Interviewer: The target is a HEPN domain-containing protein from Paenibacillus, possibly just one domain of it: MVEIKERLLVLKMHEDVCYSICLYMLQCETMACEAAKAALYNLMKCDSFFVEDSHTKSILLRKESMKCALQLVKLKS

The starting binder is a nanobody: QVQLVESGGGLVQAGGSLRLSCAASGSLSSGAIMGWYRQAPGKQRELVAAILRDGITGYADSVKGRFTLSRDNAKNTVYLQMNSLKPEDTAVYYCNVDNGRLYWGQGTQVTVSS

Predicted structure:
Amino acid sequence: MVEIKERLLVLKMHEDVCYSICLYMLQCETMACEAAKAALYNLMKCDSFFVEDSHTKSILLRKESMKCALQLVKLKS
Amino acid sequence: QVQLVESGGGLVQAGGSLRLSCAASGSLSSGAIMGWYRQAPGKQRELVAAILRDGITGYADSVKGRFTLSRDNAKNTVYLQMNSLKPEDTAVYYCNVDNGRLYWGQGTQVTVSS
């Protein structure tokens, strides 16, 4: 089990990529920040994410980022 | 500097298909995001689909299952295959690329008649 402090460090490393994807999809900094926080929060709770290799973590993070951004795109309409 | 060349728009009957292309010239980073937005008269511009360099795609709910976005990294080109077109798909379609900066195409008109 990966400790909370280590989990936060891992997610911090991915913050910029997560935000960039969300910003592309939402074209709004406030909404992009909201979506990125949601994506990182969901991954924080996912025990299996933290035991994956670096390549798999990157894929999972990008997928979650797009998912959370699309949820907010839906709410804009 | 990135320049975008869009093509493939036009007039089509409902139920028909169109394929849009967007070729990006210039240098793209390995992290470049490409995709399409659209804007119908009197409406705000909305996301249609986005694709990451590794092929991960996301679609707006309104087009999911009907549109397919693909990417040819060797040519820096994205393709939007639009099937089962509906009159509500009528809009100007804009290619959009994020390569550290946002680049927008000039737009291509898609008109779907009933």

How does it sit?

Designer: All structures and binding effects here come from computation, not measurement. Numbering runs sequentially along each chain, not by an antibody scheme.

The nanobody lies against a largely helical surface, gathered around the target's Y24. Binder residues I33, A50, N96 and D98 pack against that tyrosine, while G35, Y37 and N96 make hydrogen bonds with it that involve the backbone. From CDR2, L52 rests on the target's I21, R62 and M66, I56 leans on K63, and D54 forms a salt bridge with R62. The framework helps too: L47 meets the target's M25, Y37 and W104 meet Q27, and D61 pairs with K74.

Interviewer: The first trial swaps binder D54→N. Does that make the association less stable?

Designer: No, predicted stability is about the same. Asparagine resembles aspartate in size but has no charge. The salt bridge to the target's R62 disappears, and the binder adopts a different pose, with N54 hydrogen-bonding to the target's E15. A similar outcome in another pose doesn't show that the bridge is dispensable. The starting design remains the current lead.

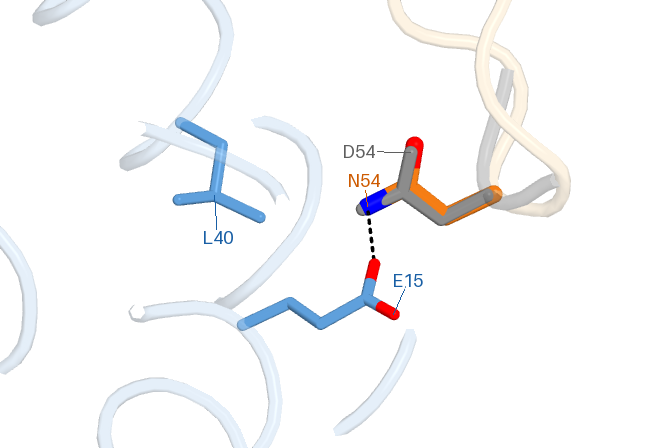
D54→N near target E15 and L40, with the old binder laid onto the new pose; the old side chain is gray, the new one orange and the target's residues blue. Only one of the repeated predictions is pictured each time, with dashes for its possible hydrogen bonds; the discussion ignores those that don't recur across predictions.

Interviewer: Does T57→M, in CDR2, weaken or strengthen the grip?

Designer: It weakens the predicted grip, so we keep threonine. Both side chains merely graze the target's M66, and the contacts don't explain the loss.

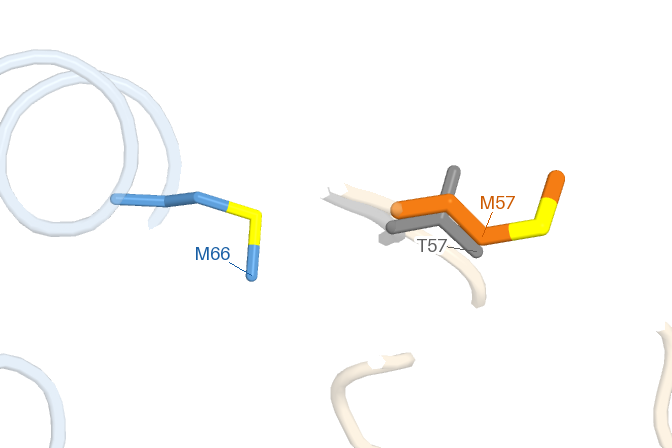
T57→M, shown with target M66.

Interviewer: Next door, does G58→R weaken binding?

Designer: Yes, the prediction is far worse, and the swap is dropped. Glycine lightly brushes the target's M66 and L70, whereas the arginine variant can't be placed with confidence. A long, charged side chain probably has no room against that hydrophobic surface.

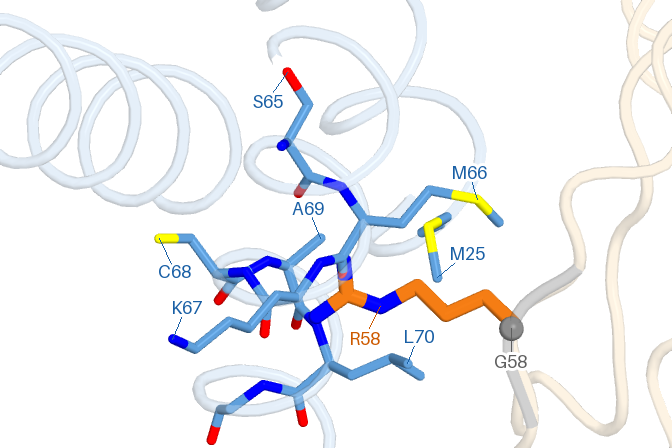
G58→R laid onto the earlier design's pose, with target M25 and the stretch from S65 to Q71.

Interviewer: Is D54→E an upgrade or a downgrade?

Designer: Neither; it's predicted to be a sideways move. Glutamate keeps the negative charge and the salt bridge to the target's R62, and its longer chain also packs against that arginine. Elsewhere, binder L47 picks up the target's V73. The added contacts bring no clear benefit, so aspartate stays.

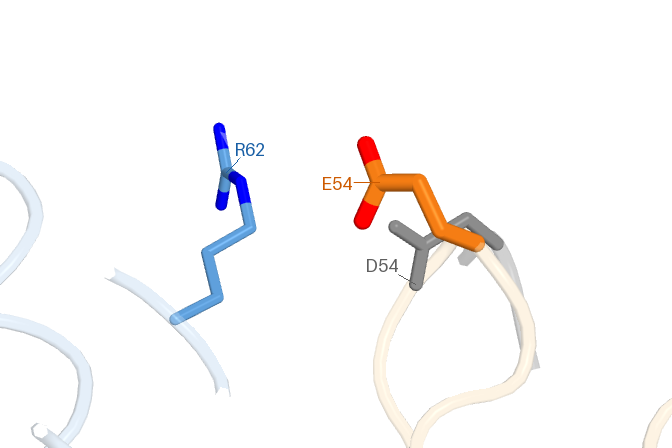
D54→E, shown with target R62.

Interviewer: Would G58→D strengthen the grip?

Designer: No, it greatly weakens the predicted grip. Glycine's light touch on the target's M66 and L70 again gives way to an unreliable pose. Since both charges fail, I suspect crowding or the cost of burying any charge there. Glycine may also permit a backbone shape that the others resist. We keep it.

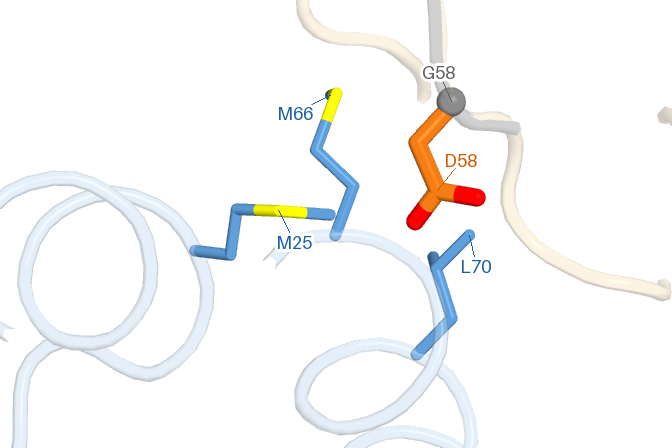
G58→D laid onto the earlier design's pose, with target M25, M66 and L70.

Interviewer: Good or bad for binding: I56→D?

Designer: Very bad, in the prediction. Binder I56 packs against the target's K63, and with aspartate no convincing pose emerges. An acid near a lysine sounds attractive, but much of a lysine side chain is hydrocarbon, and nonpolar packing seems to be what matters here. The starting design is still the current lead.

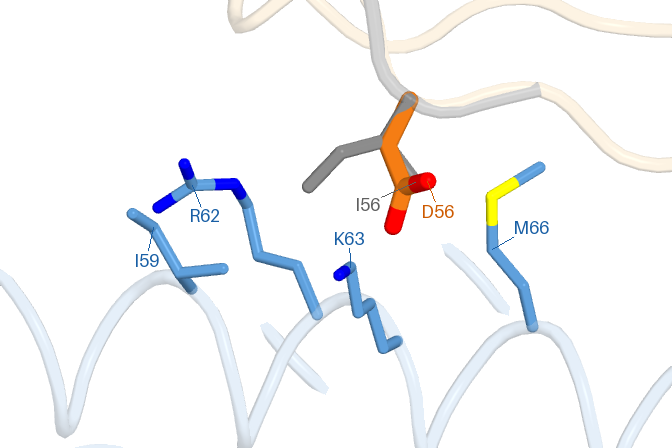
I56→D laid onto the earlier design's pose, with target I59, R62, K63 and M66.

Interviewer: Does S30→D, in CDR1, make the association less stable?

Designer: No, it's predicted to become much more stable. Neither serine nor aspartate keeps steady contact with the target, so direct contacts can't account for the gain. The new charge might influence the loop's shape or act at a distance, but that's conjecture. This variant becomes the current lead.

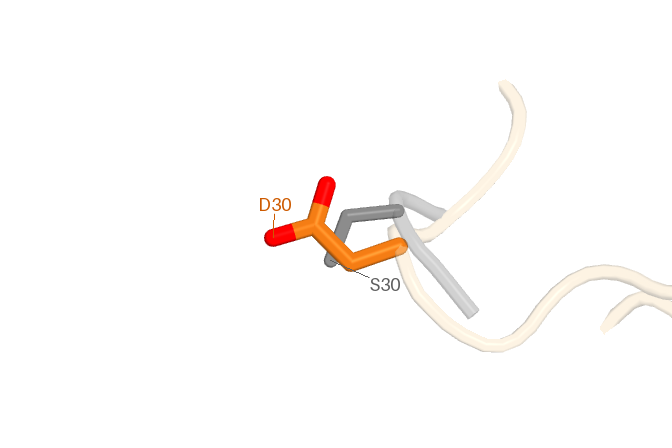
S30→D, with no target residue near enough to be drawn.

Interviewer: With D30 in place, does D54→N weaken or strengthen the grip?

Designer: It sharply weakens the predicted grip. As before, the bridge to the target's R62 goes, and N54 hydrogen-bonds to E15 in a different pose. That arrangement could match the starting design, but it falls far short of the current lead. I infer that the charge helps hold the original pose, so D54 stays.

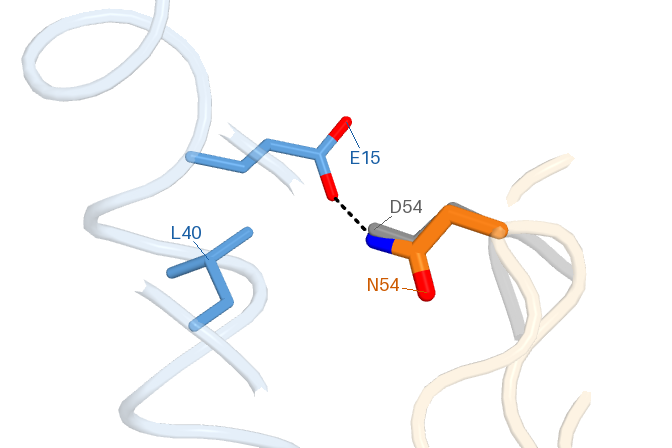
D54→N in the D30 design, with the old binder laid onto the new pose and target E15 and L40 drawn.

Interviewer: Does I33→L, also in CDR1, weaken binding?

Designer: Yes, by a wide margin in the prediction. Isoleucine fits against the target's I21 and Y24, but the leucine variant has no dependable pose. They are equal in size and both hydrophobic, yet isoleucine branches closer to the backbone. Shape appears to matter here, and we retain I33.

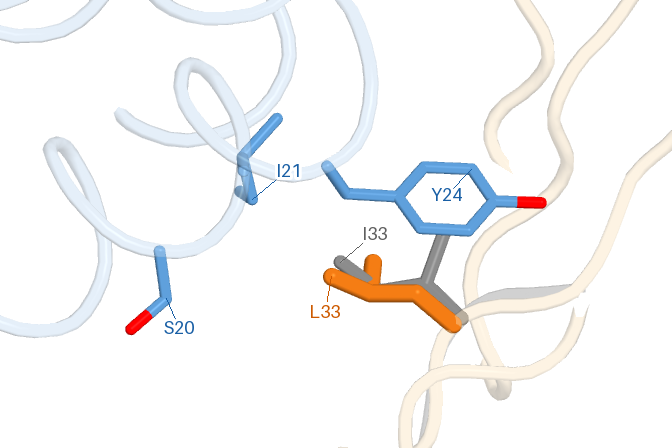
I33→L, shown with target S20, I21 and Y24.

Interviewer: Is G35→F an upgrade or a downgrade?

Designer: A steep predicted downgrade, so it's discarded. Binder G35 makes a backbone hydrogen bond with the target's Y24, and with phenylalanine the pose becomes uncertain. The ring probably takes up space that the tyrosine needs.

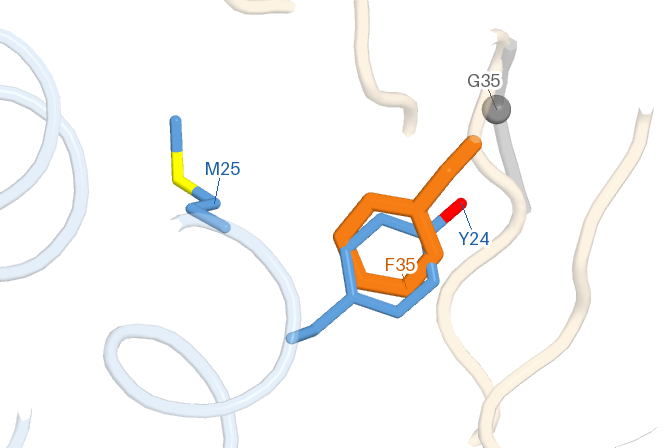
G35→F laid onto the earlier design's pose, with target Y24 and M25.

Interviewer: Would A50→I, in CDR2, strengthen the grip?

Designer: No, the modelled grip is far weaker. Alanine's methyl group already packs on the target's Y24, and the isoleucine variant finds no trustworthy placement. Extra hydrophobic bulk helps when there's a gap to fill, and there may be none here. Alanine stays.

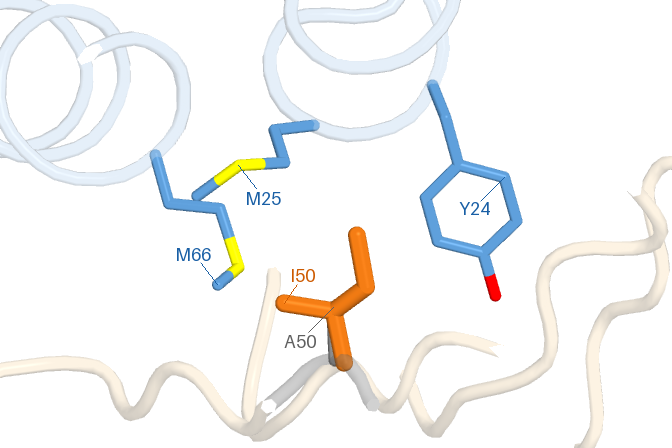
A50→I, shown with target Y24, M25 and M66.

Interviewer: Good or bad for binding: D98→K, in CDR3?

Designer: Good, according to the prediction. Aspartate packs on the target's Y24, while lysine keeps that contact and extends to S20. Its longer hydrocarbon stem plausibly covers more of the helix, though the charge reversal could contribute too. The current lead now carries D30 and K98.

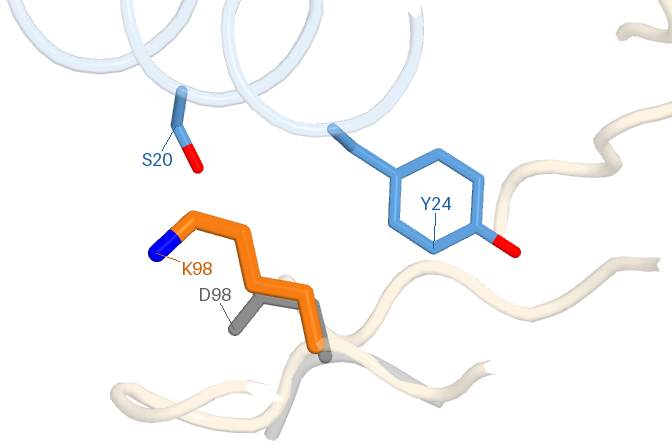
D98→K, shown with target S20 and Y24.

Interviewer: Does G35→V make the association less stable?

Designer: Yes, far less stable in the model. Glycine's backbone hydrogen bond with the target's Y24 is again replaced by a doubtful pose. Valine is much smaller than phenylalanine, so this suggests that even a modest side chain crowds the site. We keep G35.

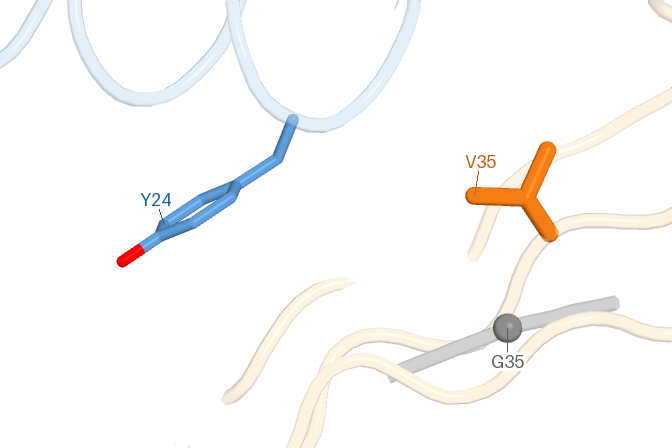
G35→V, shown with target Y24.

Interviewer: Does N96→L, in CDR3, weaken or strengthen the grip?

Designer: It strengthens the predicted grip. Leucine preserves the packing and backbone hydrogen bond with the target's Y24 but gives up asparagine's hydrogen bond to Q27. Binder Y37 also loses its hydrogen bond to Q27, and W104 stops packing there. Meanwhile, binder I56 gains contact with the target's M66, and K98 forms a hydrogen bond to S20.

A nonpolar neighbor may suit the tyrosine ring better, and the bonds to Q27 may be worth little, since water can supply similar ones. L96 joins D30 and K98 in the current lead.

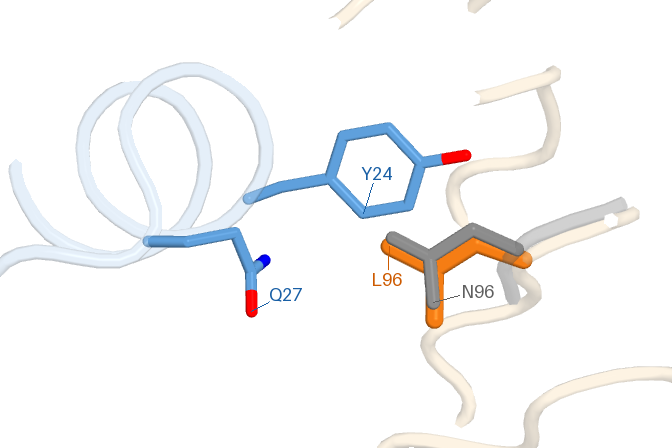
N96→L, shown with target Y24 and Q27.

Interviewer: On that background, does D54→N weaken binding?

Designer: Yes, predicted binding drops heavily. The salt bridge to the target's R62 dwindles to a faint touch, the pose shifts, and binder K98 loses its hydrogen bond to S20. Asparagine has moved the binder on every background, whereas glutamate preserved the bridge, which points to the charge as an anchor. D54 remains.

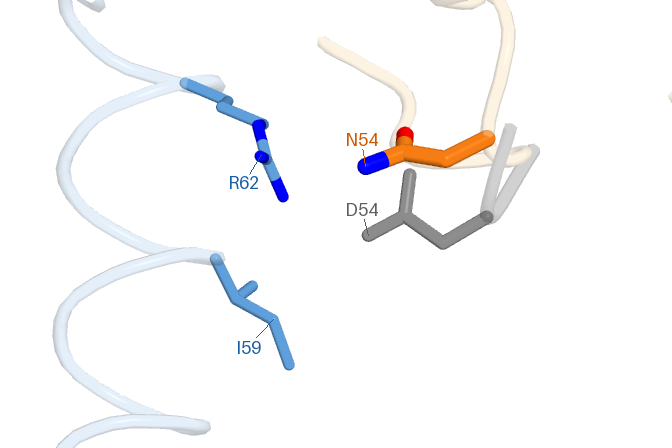
D54→N in the design carrying D30, L96 and K98, shown with target I59 and R62.

Interviewer: Is Y59→F, just past binder G58, an upgrade or a downgrade?

Designer: Neither; the prediction hardly moves. Both rings only skim the target's L70, so tyrosine's hydroxyl seems to contribute little to the interface. The current lead is unchanged.

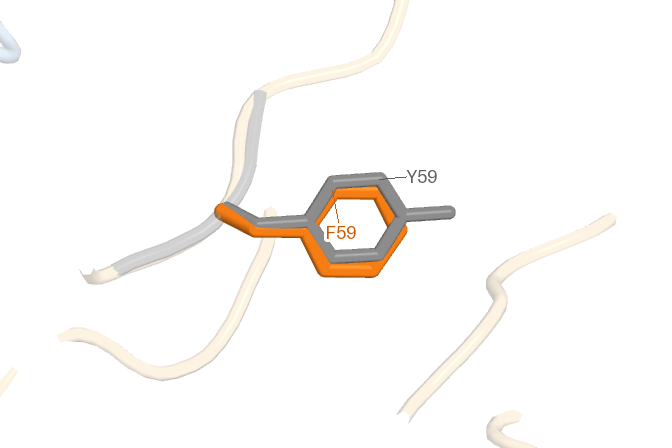
Y59→F, with no target residue close enough to be drawn.

Interviewer: Would L52→F, in CDR2, strengthen the grip?

Designer: No, predicted binding stays roughly where it was. Phenylalanine packs on the same target residues as leucine: I21, R62 and M66. Binder W104 regains contact with the target's Q27, but I56 loses M66 and K98 loses its hydrogen bond to S20. The larger ring seems to be accommodated through small adjustments with no net gain, so leucine stays.

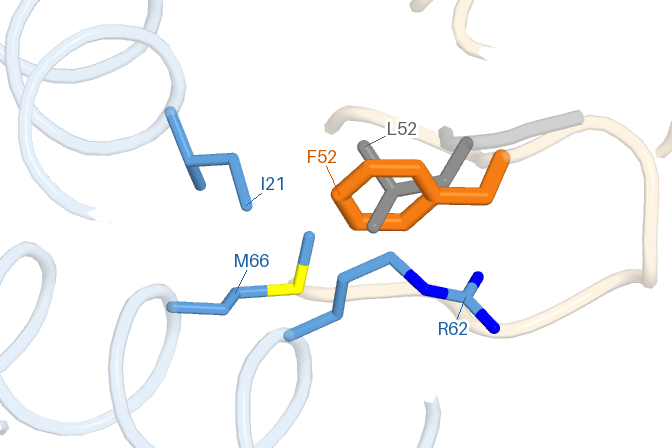
L52→F, shown with target I21, R62 and M66.

Interviewer: Which design is best overall?

Designer: The one combining S30→D, N96→L and D98→K. It's predicted to bind far better than the start, with a confidently modelled interface: QVQLVESGGGLVQAGGSLRLSCAASGSLSDGAIMGWYRQAPGKQRELVAAILRDGITGYADSVKGRFTLSRDNAKNTVYLQMNSLKPEDTAVYYCLVKNGRLYWGQGTQVTVSS

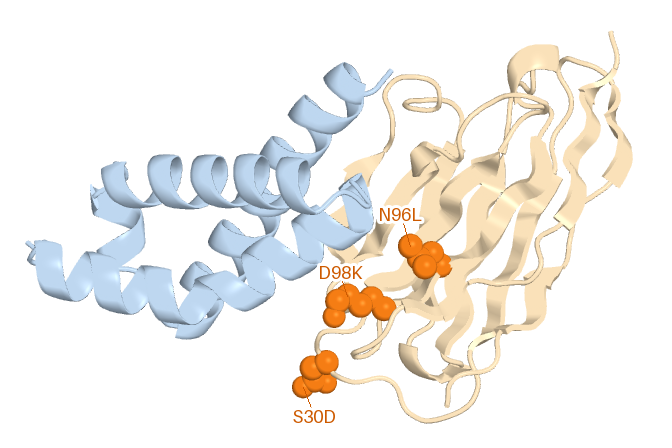
The whole final complex, with the target pale blue, the binder pale orange and the side chains that differ from the start as orange spheres.

Interviewer: What does this target want from a binder?

Designer: The predictions favor a close fit around the target's Y24. On the binder, that means isoleucine at 33, glycine at 35, a small alanine at 50, leucine at 96, and lysine at 98 reaching to the target's S20.

Along the target's R62, K63 and M66, they favor leucine or phenylalanine at binder position 52, isoleucine at 56, and an acid at 54 to pair with R62. Aspartate at 30 is favored too, without an evident contact. Framework residues Y37, L47 and D61 complete the interface, though no swap tests them.

The predictions argue against added bulk at binder positions 35 and 50, charged side chains in place of G58, aspartate at 56, and methionine at 57. They also warn against swaps that merely look conservative: leucine at 33 and, in the improved designs, asparagine at 54.